The target is a bacterial acyl carrier protein.

Target sequence: MTDLEKYTNVFTELFAKSADEVKKLHYQDILEWDSVGHMTLISSLEEAFDIMMETDDIIDFESYEKGIEILKKYGVSFDA

Starting antibody Fv, numbered sequentially along each chain: VH: QVQLQESGPGLVKPSQTLSLTCSFSGFSLSSFTIAIGWIRQPSGKGLEWLAYIRSNGKKYYNPSLKSRLTISKDTSKNQVSLKITSVTAADTAVYFCAREYLRYFDYWGQGTLVTVSS VL: DIQMTQSTSSLSASVGDRVTITCRASQRSLFYLAWYQQKPGKAVKLLIYYAFTLQSGVPSRFSGSGSGTDYTLTISSLQQEDFATYFCQQYHGRQFTFGQGTKLEIK

Computed backbone of the complex, before any changes:
Amino acid sequence: MTDLEKYTNVFTELFAKSADEVKKLHYQDILEWDSVGHMTLISSLEEAFDIMMETDDIIDFESYEKGIEILKKYGVSFDA
Amino acid sequence: QVQLQESGPGLVKPSQTLSLTCSFSGFSLSSFTIAIGWIRQPSGKGLEWLAYIRSNGKKYYNPSLKSRLTISKDTSKNQVSLKITSVTAADTAVYFCAREYLRYFDYWGQGTLVTVSS
Amino acid sequence: DIQMTQSTSSLSASVGDRVTITCRASQRSLFYLAWYQQKPGKAVKLLIYYAFTLQSGVPSRFSGSGSGTDYTLTISSLQQEDFATYFCQQYHGRQFTFGQGTKLEIK
């Protein structure tokens, strides 16, 4: 499973949406991505990729696309 | 319904190894979002986290006790075990196992008392 | 060395009172802070997770607040069943740390 597939699967499982839907998501676009859903998402990604995110990165994680940029800082390789 | 239950020896002599088992039901340790942790409480004192083990086998220990602790899982039996070597009276406590879900412990066992005495 | 300090070990209050219990972390506790309730003879119960979120089945009189290193559990109108010891807990650096506990006694 690629890092991108693993990343996308965290979103699709948490939010019960398709891969195409989650790729467009921003924080609060859906009811499930509220403050609780956000922290569940962040902690799920930390465990999936064995990383510990800094506070500013947790706050700045406003979308699926932004999250890809953030996780690159932690050594996650996303091959396009 | 999620349930966890601790079992242990009750009484252990100083310098021996304390062995504990957490048996759980109502879930399996198969999701990366879940771990089983051990927490202890000496009489009249606070809670002290000891260790946790995740579904993928990654293990984490309280640094102050790390050299004495071993955590392991038996997925086929839905069990997690903790060993504490070279026990002293300071290891007398109620020992809890608990399910960790993404940074917090949502279900706890009732605890089992272990007394370290001659 | 990660420490959680609950400066008050015991406090007394009457039914109907507003009660606050405080917790200070030696490290910034940003989002991974929880509160637990312990009653004699019962399993420890999760009250609050991710600093502010009420666990399902927990009465709405319980709430969490705070920021940085300072956090507060509030019981807005104390009930008889709230006699218990309360612990805060932080996750940081793959480690869990609990406060020493605050015993709440009901007059």

Binding has not been measured, and every structure and outcome described here is a computed prediction.

## Variant 1: VH R103H + VL F31Y + VL R94G

This triple mutation is predicted to be very harmful. In the starting design, VH Arg103 forms salt bridges with target Glu46 and Glu47, VL Arg94 pairs with target Asp50, and VL Phe31 lies against target Met39, Thr55, Ile58 and Ile59. The variant cannot be placed reliably on the target. Withdrawing positive charge from an acidic surface is a plausible cause, but the mutations cannot be judged separately.

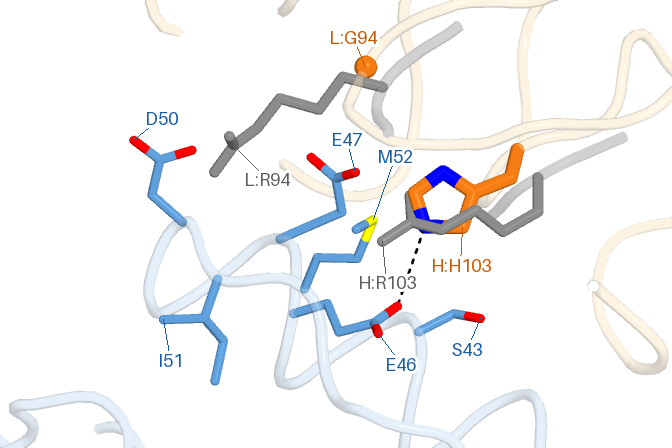
VH R103H and VL R94G near target Glu46, Glu47, Asp50 and Met52, with old side chains gray, new ones orange and target residues blue. The close-ups each come from a single predicted structure, whose polar contacts are dashed; the description keeps to bonds found in a majority of the models.

## Variant 2: VH R103Y

On its own, VH R103Y is predicted to be severely harmful. Tyrosine cannot reproduce the arginine's salt bridges to target Glu46 and Glu47, and its large, rigid ring may fit poorly beside Ser43. No dependable complex emerges to test either idea.

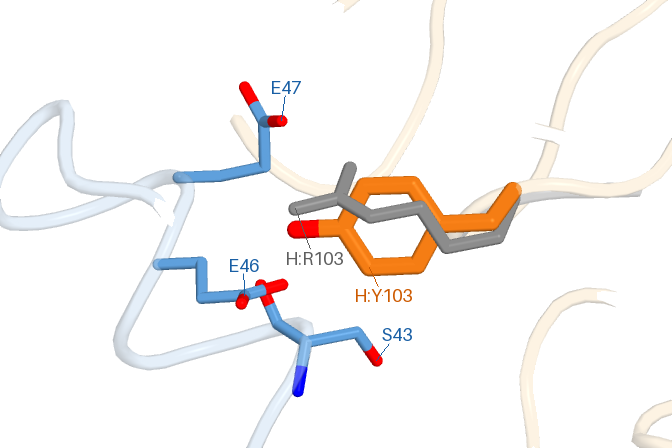
VH R103Y, laid onto the earlier design's pose, with target Ser43, Glu46 and Glu47.

## Variant 3: VL L30T

VL L30T, in CDR-L1, is predicted to be helpful, and the variant becomes the current lead. Leucine touches target Thr55, whereas the smaller threonine meets both Thr55 and Ile58. Meanwhile VL Phe31 loses target Ile58 and Ile59, and VL Tyr49 loses target Val36, so the contacts do not readily explain the improvement.

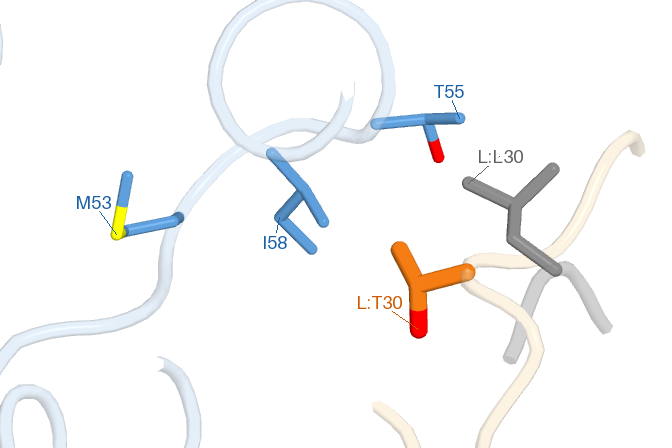
VL L30T beside target Met53, Thr55 and Ile58.

## Variant 4: VL R94Y

The CDR-L3 mutation VL R94Y is predicted to be harmful. Tyrosine keeps the hydrogen bond to the backbone of target Asp50 but gives up the salt bridge to its side chain and the packing against Met52. VL His92 picks up a contact with that methionine, which apparently does not compensate in this background.

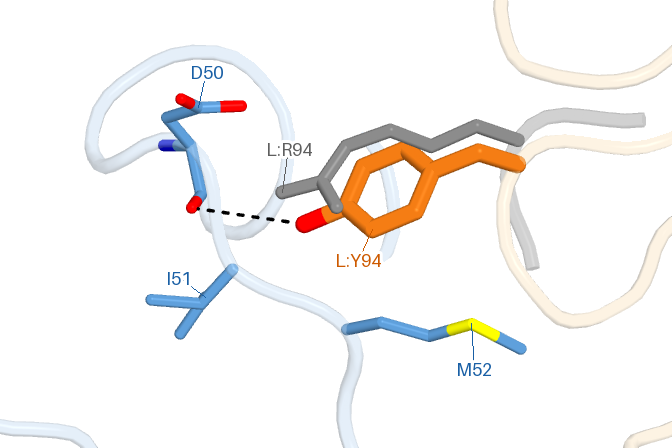
VL R94Y with target Asp50, Ile51 and Met52.

## Variant 5: VH R103H

Made alone in the current lead, VH R103H is predicted to be harmful. This CDR-H3 position still rests against target Ser43 and Glu47, but its salt bridges to Glu46 and Glu47 give way to a hydrogen bond with Glu46. Histidine is mostly neutral, so it probably leaves these carboxylates short of a nearby countercharge.

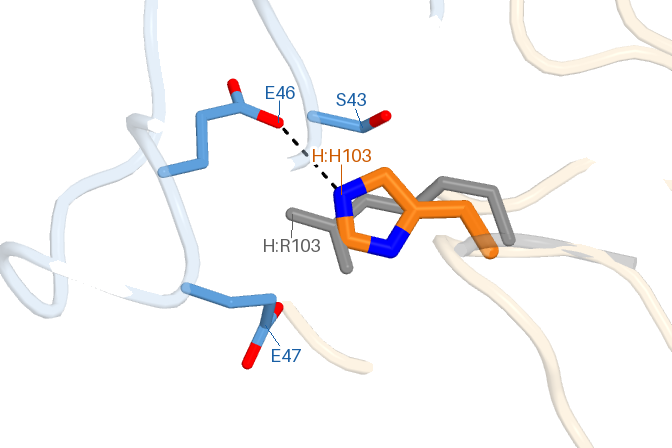
VH R103H facing target Ser43, Glu46 and Glu47.

## Variant 6: VH R54N

A strongly harmful effect is predicted for VH R54N, in CDR-H2. The arginine lies along target Glu47 and forms a salt bridge with it, while the shorter, uncharged asparagine scarcely reaches that residue. Both length and charge are likely to matter here.

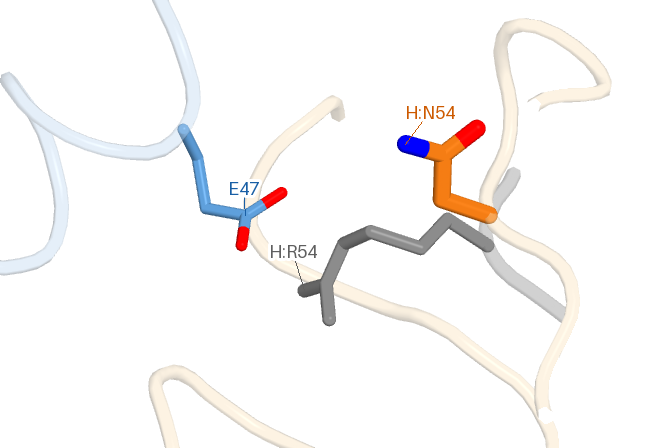
VH R54N next to target Glu47.

## Variant 7: VH Y60R + VH E100K + VL R94Y

Together these mutations are predicted to be helpful, and all three pass into the current lead. In CDR-H2, VH Tyr60 only grazes target Asp50, but arginine forms a salt bridge with it. In CDR-H3, VH Glu100 has no consistent partner on the target, but lysine pairs with Glu47. VL Tyr94 loses the arginine's salt bridge while retaining the backbone hydrogen bond to target Asp50 and the contact with Met52. Elsewhere, VH Arg54 gains a hydrogen bond to the backbone of target Glu47, and VL Tyr91 meets target Met52.

Because VL R94Y is unfavorable alone, the VH mutations probably supply the gain or make the tyrosine acceptable, perhaps by taking over charge pairing with target Asp50. Their individual shares are unknown.

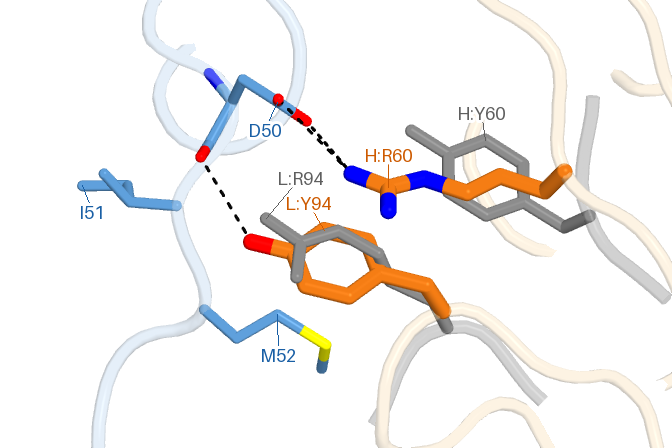
VL R94Y and VH Y60R around target Asp50, Ile51 and Met52.

## Variant 8: VH L102S

VH L102S, in CDR-H3, is predicted to be very harmful. Leucine presses against target Ser43, and serine hydrogen-bonds to it instead. Surrounding contacts shift: VL Tyr50 exchanges its hydrogen bond to target Ser43 for one to the Thr40 backbone, VH Phe32 trades target Glu47 for Val10, and VL His92 replaces VL Tyr91 against target Met52. A new hydrogen bond seems a poor substitute for leucine's nonpolar bulk, even opposite a polar residue.

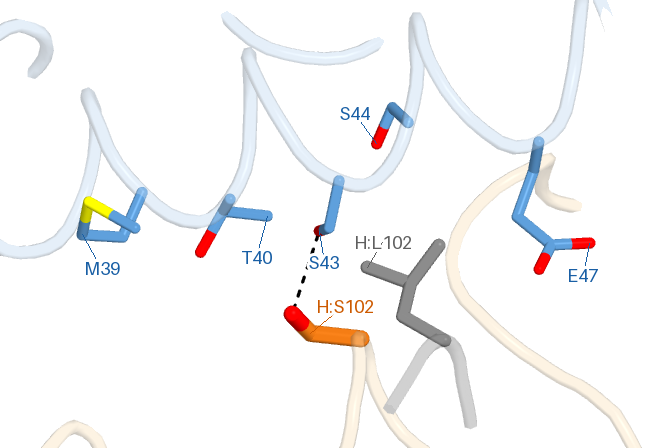
VH L102S among target Met39, Thr40, Ser43, Ser44 and Glu47.

## Variant 9: VH L102T + VH R103Y + VL Y50K

The prediction for this combination is severely harmful. In the current lead, all three positions converge on target Ser43, with VH Arg103 also engaging target Glu46 and Glu47, and VL Tyr50 covering target Met39 and Thr40. The variant has no trustworthy binding geometry. VH R103Y, damaging alone in the starting design, is a suspect, although the other mutations may contribute.

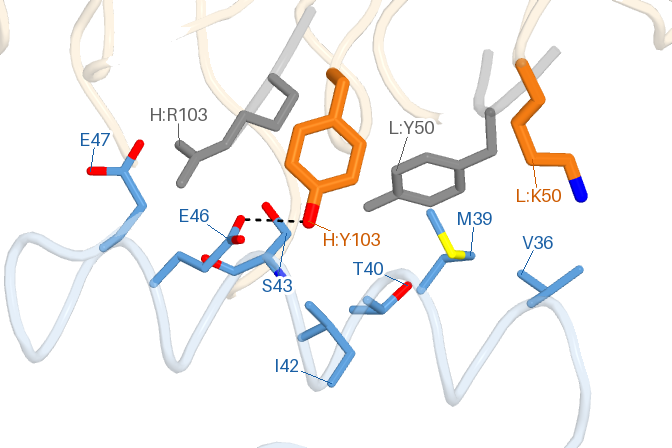
VH R103Y and VL Y50K along target Met39, Thr40, Ser43, Glu46 and Glu47.

## Variant 10: VH R103H

This time VH R103H is predicted to be helpful, and it is carried forward. The local exchange matches variant 5: histidine stays against target Ser43 and Glu47 and replaces the salt bridges with a hydrogen bond to Glu46. Now, however, VH Leu102 also reaches target Ser44, VL Tyr32 meets target Met52, and VL Tyr94 hydrogen-bonds to that methionine's backbone.

Only the mutations of variant 7 distinguish the two backgrounds. A reasonable inference is that VH Lys100, already paired with target Glu47, makes the charge at VH 103 dispensable and lets a compact side chain improve the fit. The value of a mutation depends on its neighbors.

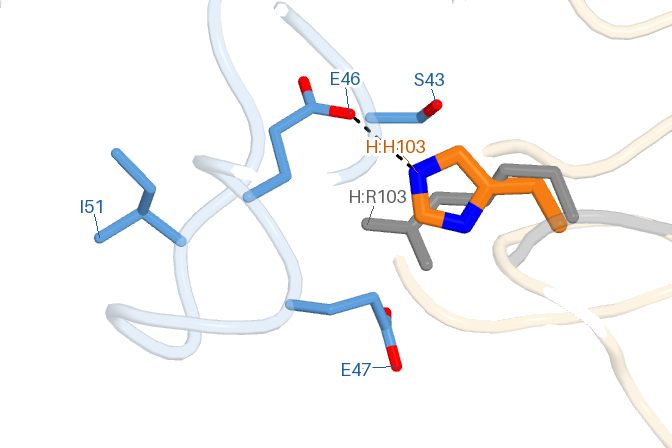
VH R103H with target Ser43, Glu46, Glu47 and Ile51.

## Variant 11: VH Y101F + VL G93N + VL Y94R

These three mutations are predicted to be harmful as a group. Arginine at VL 94 restores its salt bridge and backbone hydrogen bond to target Asp50, but sacrifices the tyrosine's packing against target Ile51 and Met52 and its bond to the Met52 backbone. VH 101 loses a marginal contact with target Thr40, while VL 93 merely brushes target Met52 before and after. With target Asp50 already served by other cations, tyrosine may now be the more useful residue, though losing a flexible glycine could also matter.

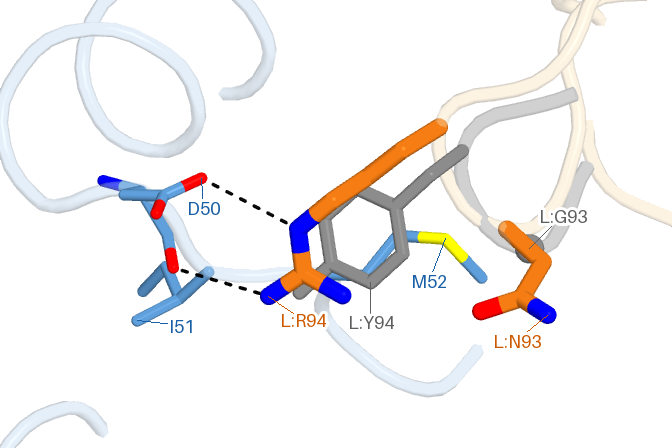
VL Y94R and VL G93N beside target Asp50, Ile51 and Met52.

## Variant 12: VH R54H + VH L102F + VH H103Y

This set is predicted to be highly harmful. It removes VH Arg54, which bridges target Glu47 and Asp50, and puts larger rings where VH Leu102 and VH His103 fit against the target helix around Ser43. Lost charge and crowding are both plausible causes, but the modelled complex is too uncertain to show the new contacts.

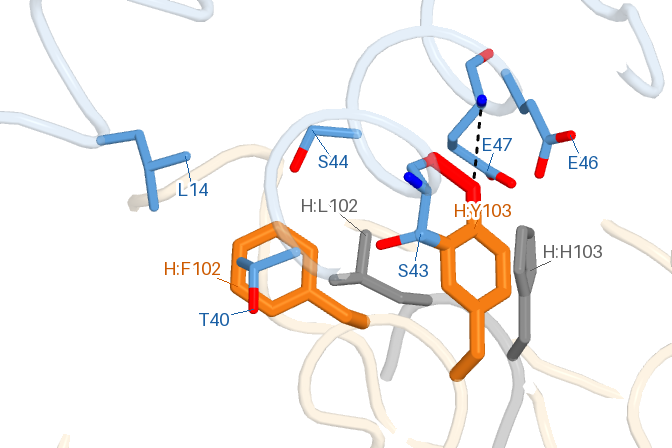
VH H103Y and VH L102F near target Thr40, Ser43, Ser44, Glu46 and Glu47.

## Variant 13: VL Y50F

VL Y50F, in CDR-L2, is predicted to be harmless but brings no gain, so the current lead keeps tyrosine. Phenylalanine preserves the packing against target Met39 and Thr40 without the hydrogen bond to Ser43. VH His103 gains a hydrogen bond to target Glu47 as VH Arg54 loses its bond to that residue's backbone. The hydroxyl appears dispensable while the ring remains.

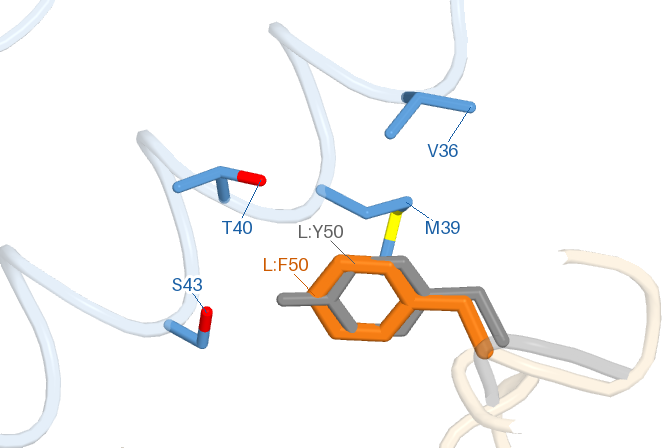
VL Y50F with target Val36, Met39, Thr40 and Ser43.

## Variant 14: VH L102D

VH L102D is predicted to be severely harmful. Leucine sits against target Ser43 and Ser44, and with aspartate no credible docking is found. The mutation removes nonpolar bulk, as serine does, and probably adds the cost of burying a carboxylate near target Glu47.

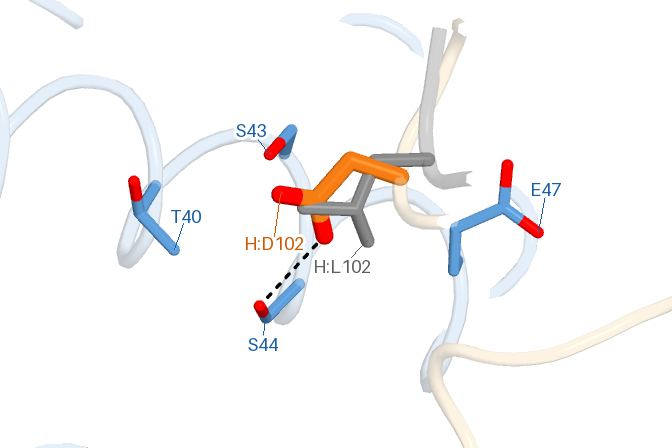
VH L102D opposite target Thr40, Ser43, Ser44 and Glu47.

## Variant 15: VH K100R

A harmful effect is predicted for VH K100R. Either side chain forms a salt bridge with target Glu47. With arginine, VH His103 gains a hydrogen bond to that glutamate, while VL Tyr32 loses touch with target Met52. The broader guanidinium group may nudge the interface, but these changes offer no clear explanation.

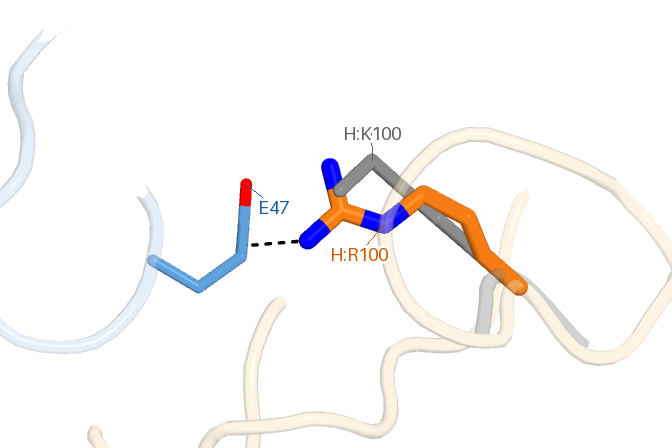
VH K100R beside target Glu47.

## The final design

The best design is variant 10, which carries VH Y60R + E100K + R103H and VL L30T + R94Y. It is predicted to be far better than the starting design, and its interface is modelled with confidence.

Final sequence: VH: QVQLQESGPGLVKPSQTLSLTCSFSGFSLSSFTIAIGWIRQPSGKGLEWLAYIRSNGKKRYNPSLKSRLTISKDTSKNQVSLKITSVTAADTAVYFCARKYLHYFDYWGQGTLVTVSS VL: DIQMTQSTSSLSASVGDRVTITCRASQRSTFYLAWYQQKPGKAVKLLIYYAFTLQSGVPSRFSGSGSGTDYTLTISSLQQEDFATYFCQQYHGYQFTFGQGTKLEIK

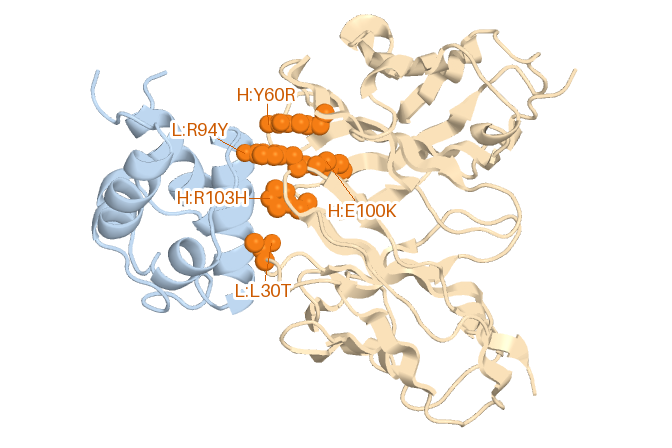
The whole final complex, with the target pale blue, the binder pale orange and side chains that differ from the start as orange spheres.

## What this target wants

The predictions favor long, positively charged side chains around target Glu47 and Asp50, supplied by VH Arg54, Lys58, Arg60 and Lys100. Lysine is preferred to arginine at VH 100. With this group and VL Tyr94 in place, histidine suits VH 103, where it hydrogen-bonds to target Glu46; in the earlier background, arginine does better.

They also favor nonpolar and aromatic packing around these charges. VH Leu102 covers target Ser43 and Ser44, VH Phe32 lies against target Val10, Ser44, Glu47 and Ala48, and tyrosine or phenylalanine at VL 50 meets target Met39 and Thr40. VL Tyr32, Tyr91 and Tyr94 gather around target Met52.

The predictions argue against a small polar or acidic residue at VH 102, a short neutral one at VH 54, and tyrosine at VH 103. They also discourage giving up a salt bridge unless other residues add positive charge nearby.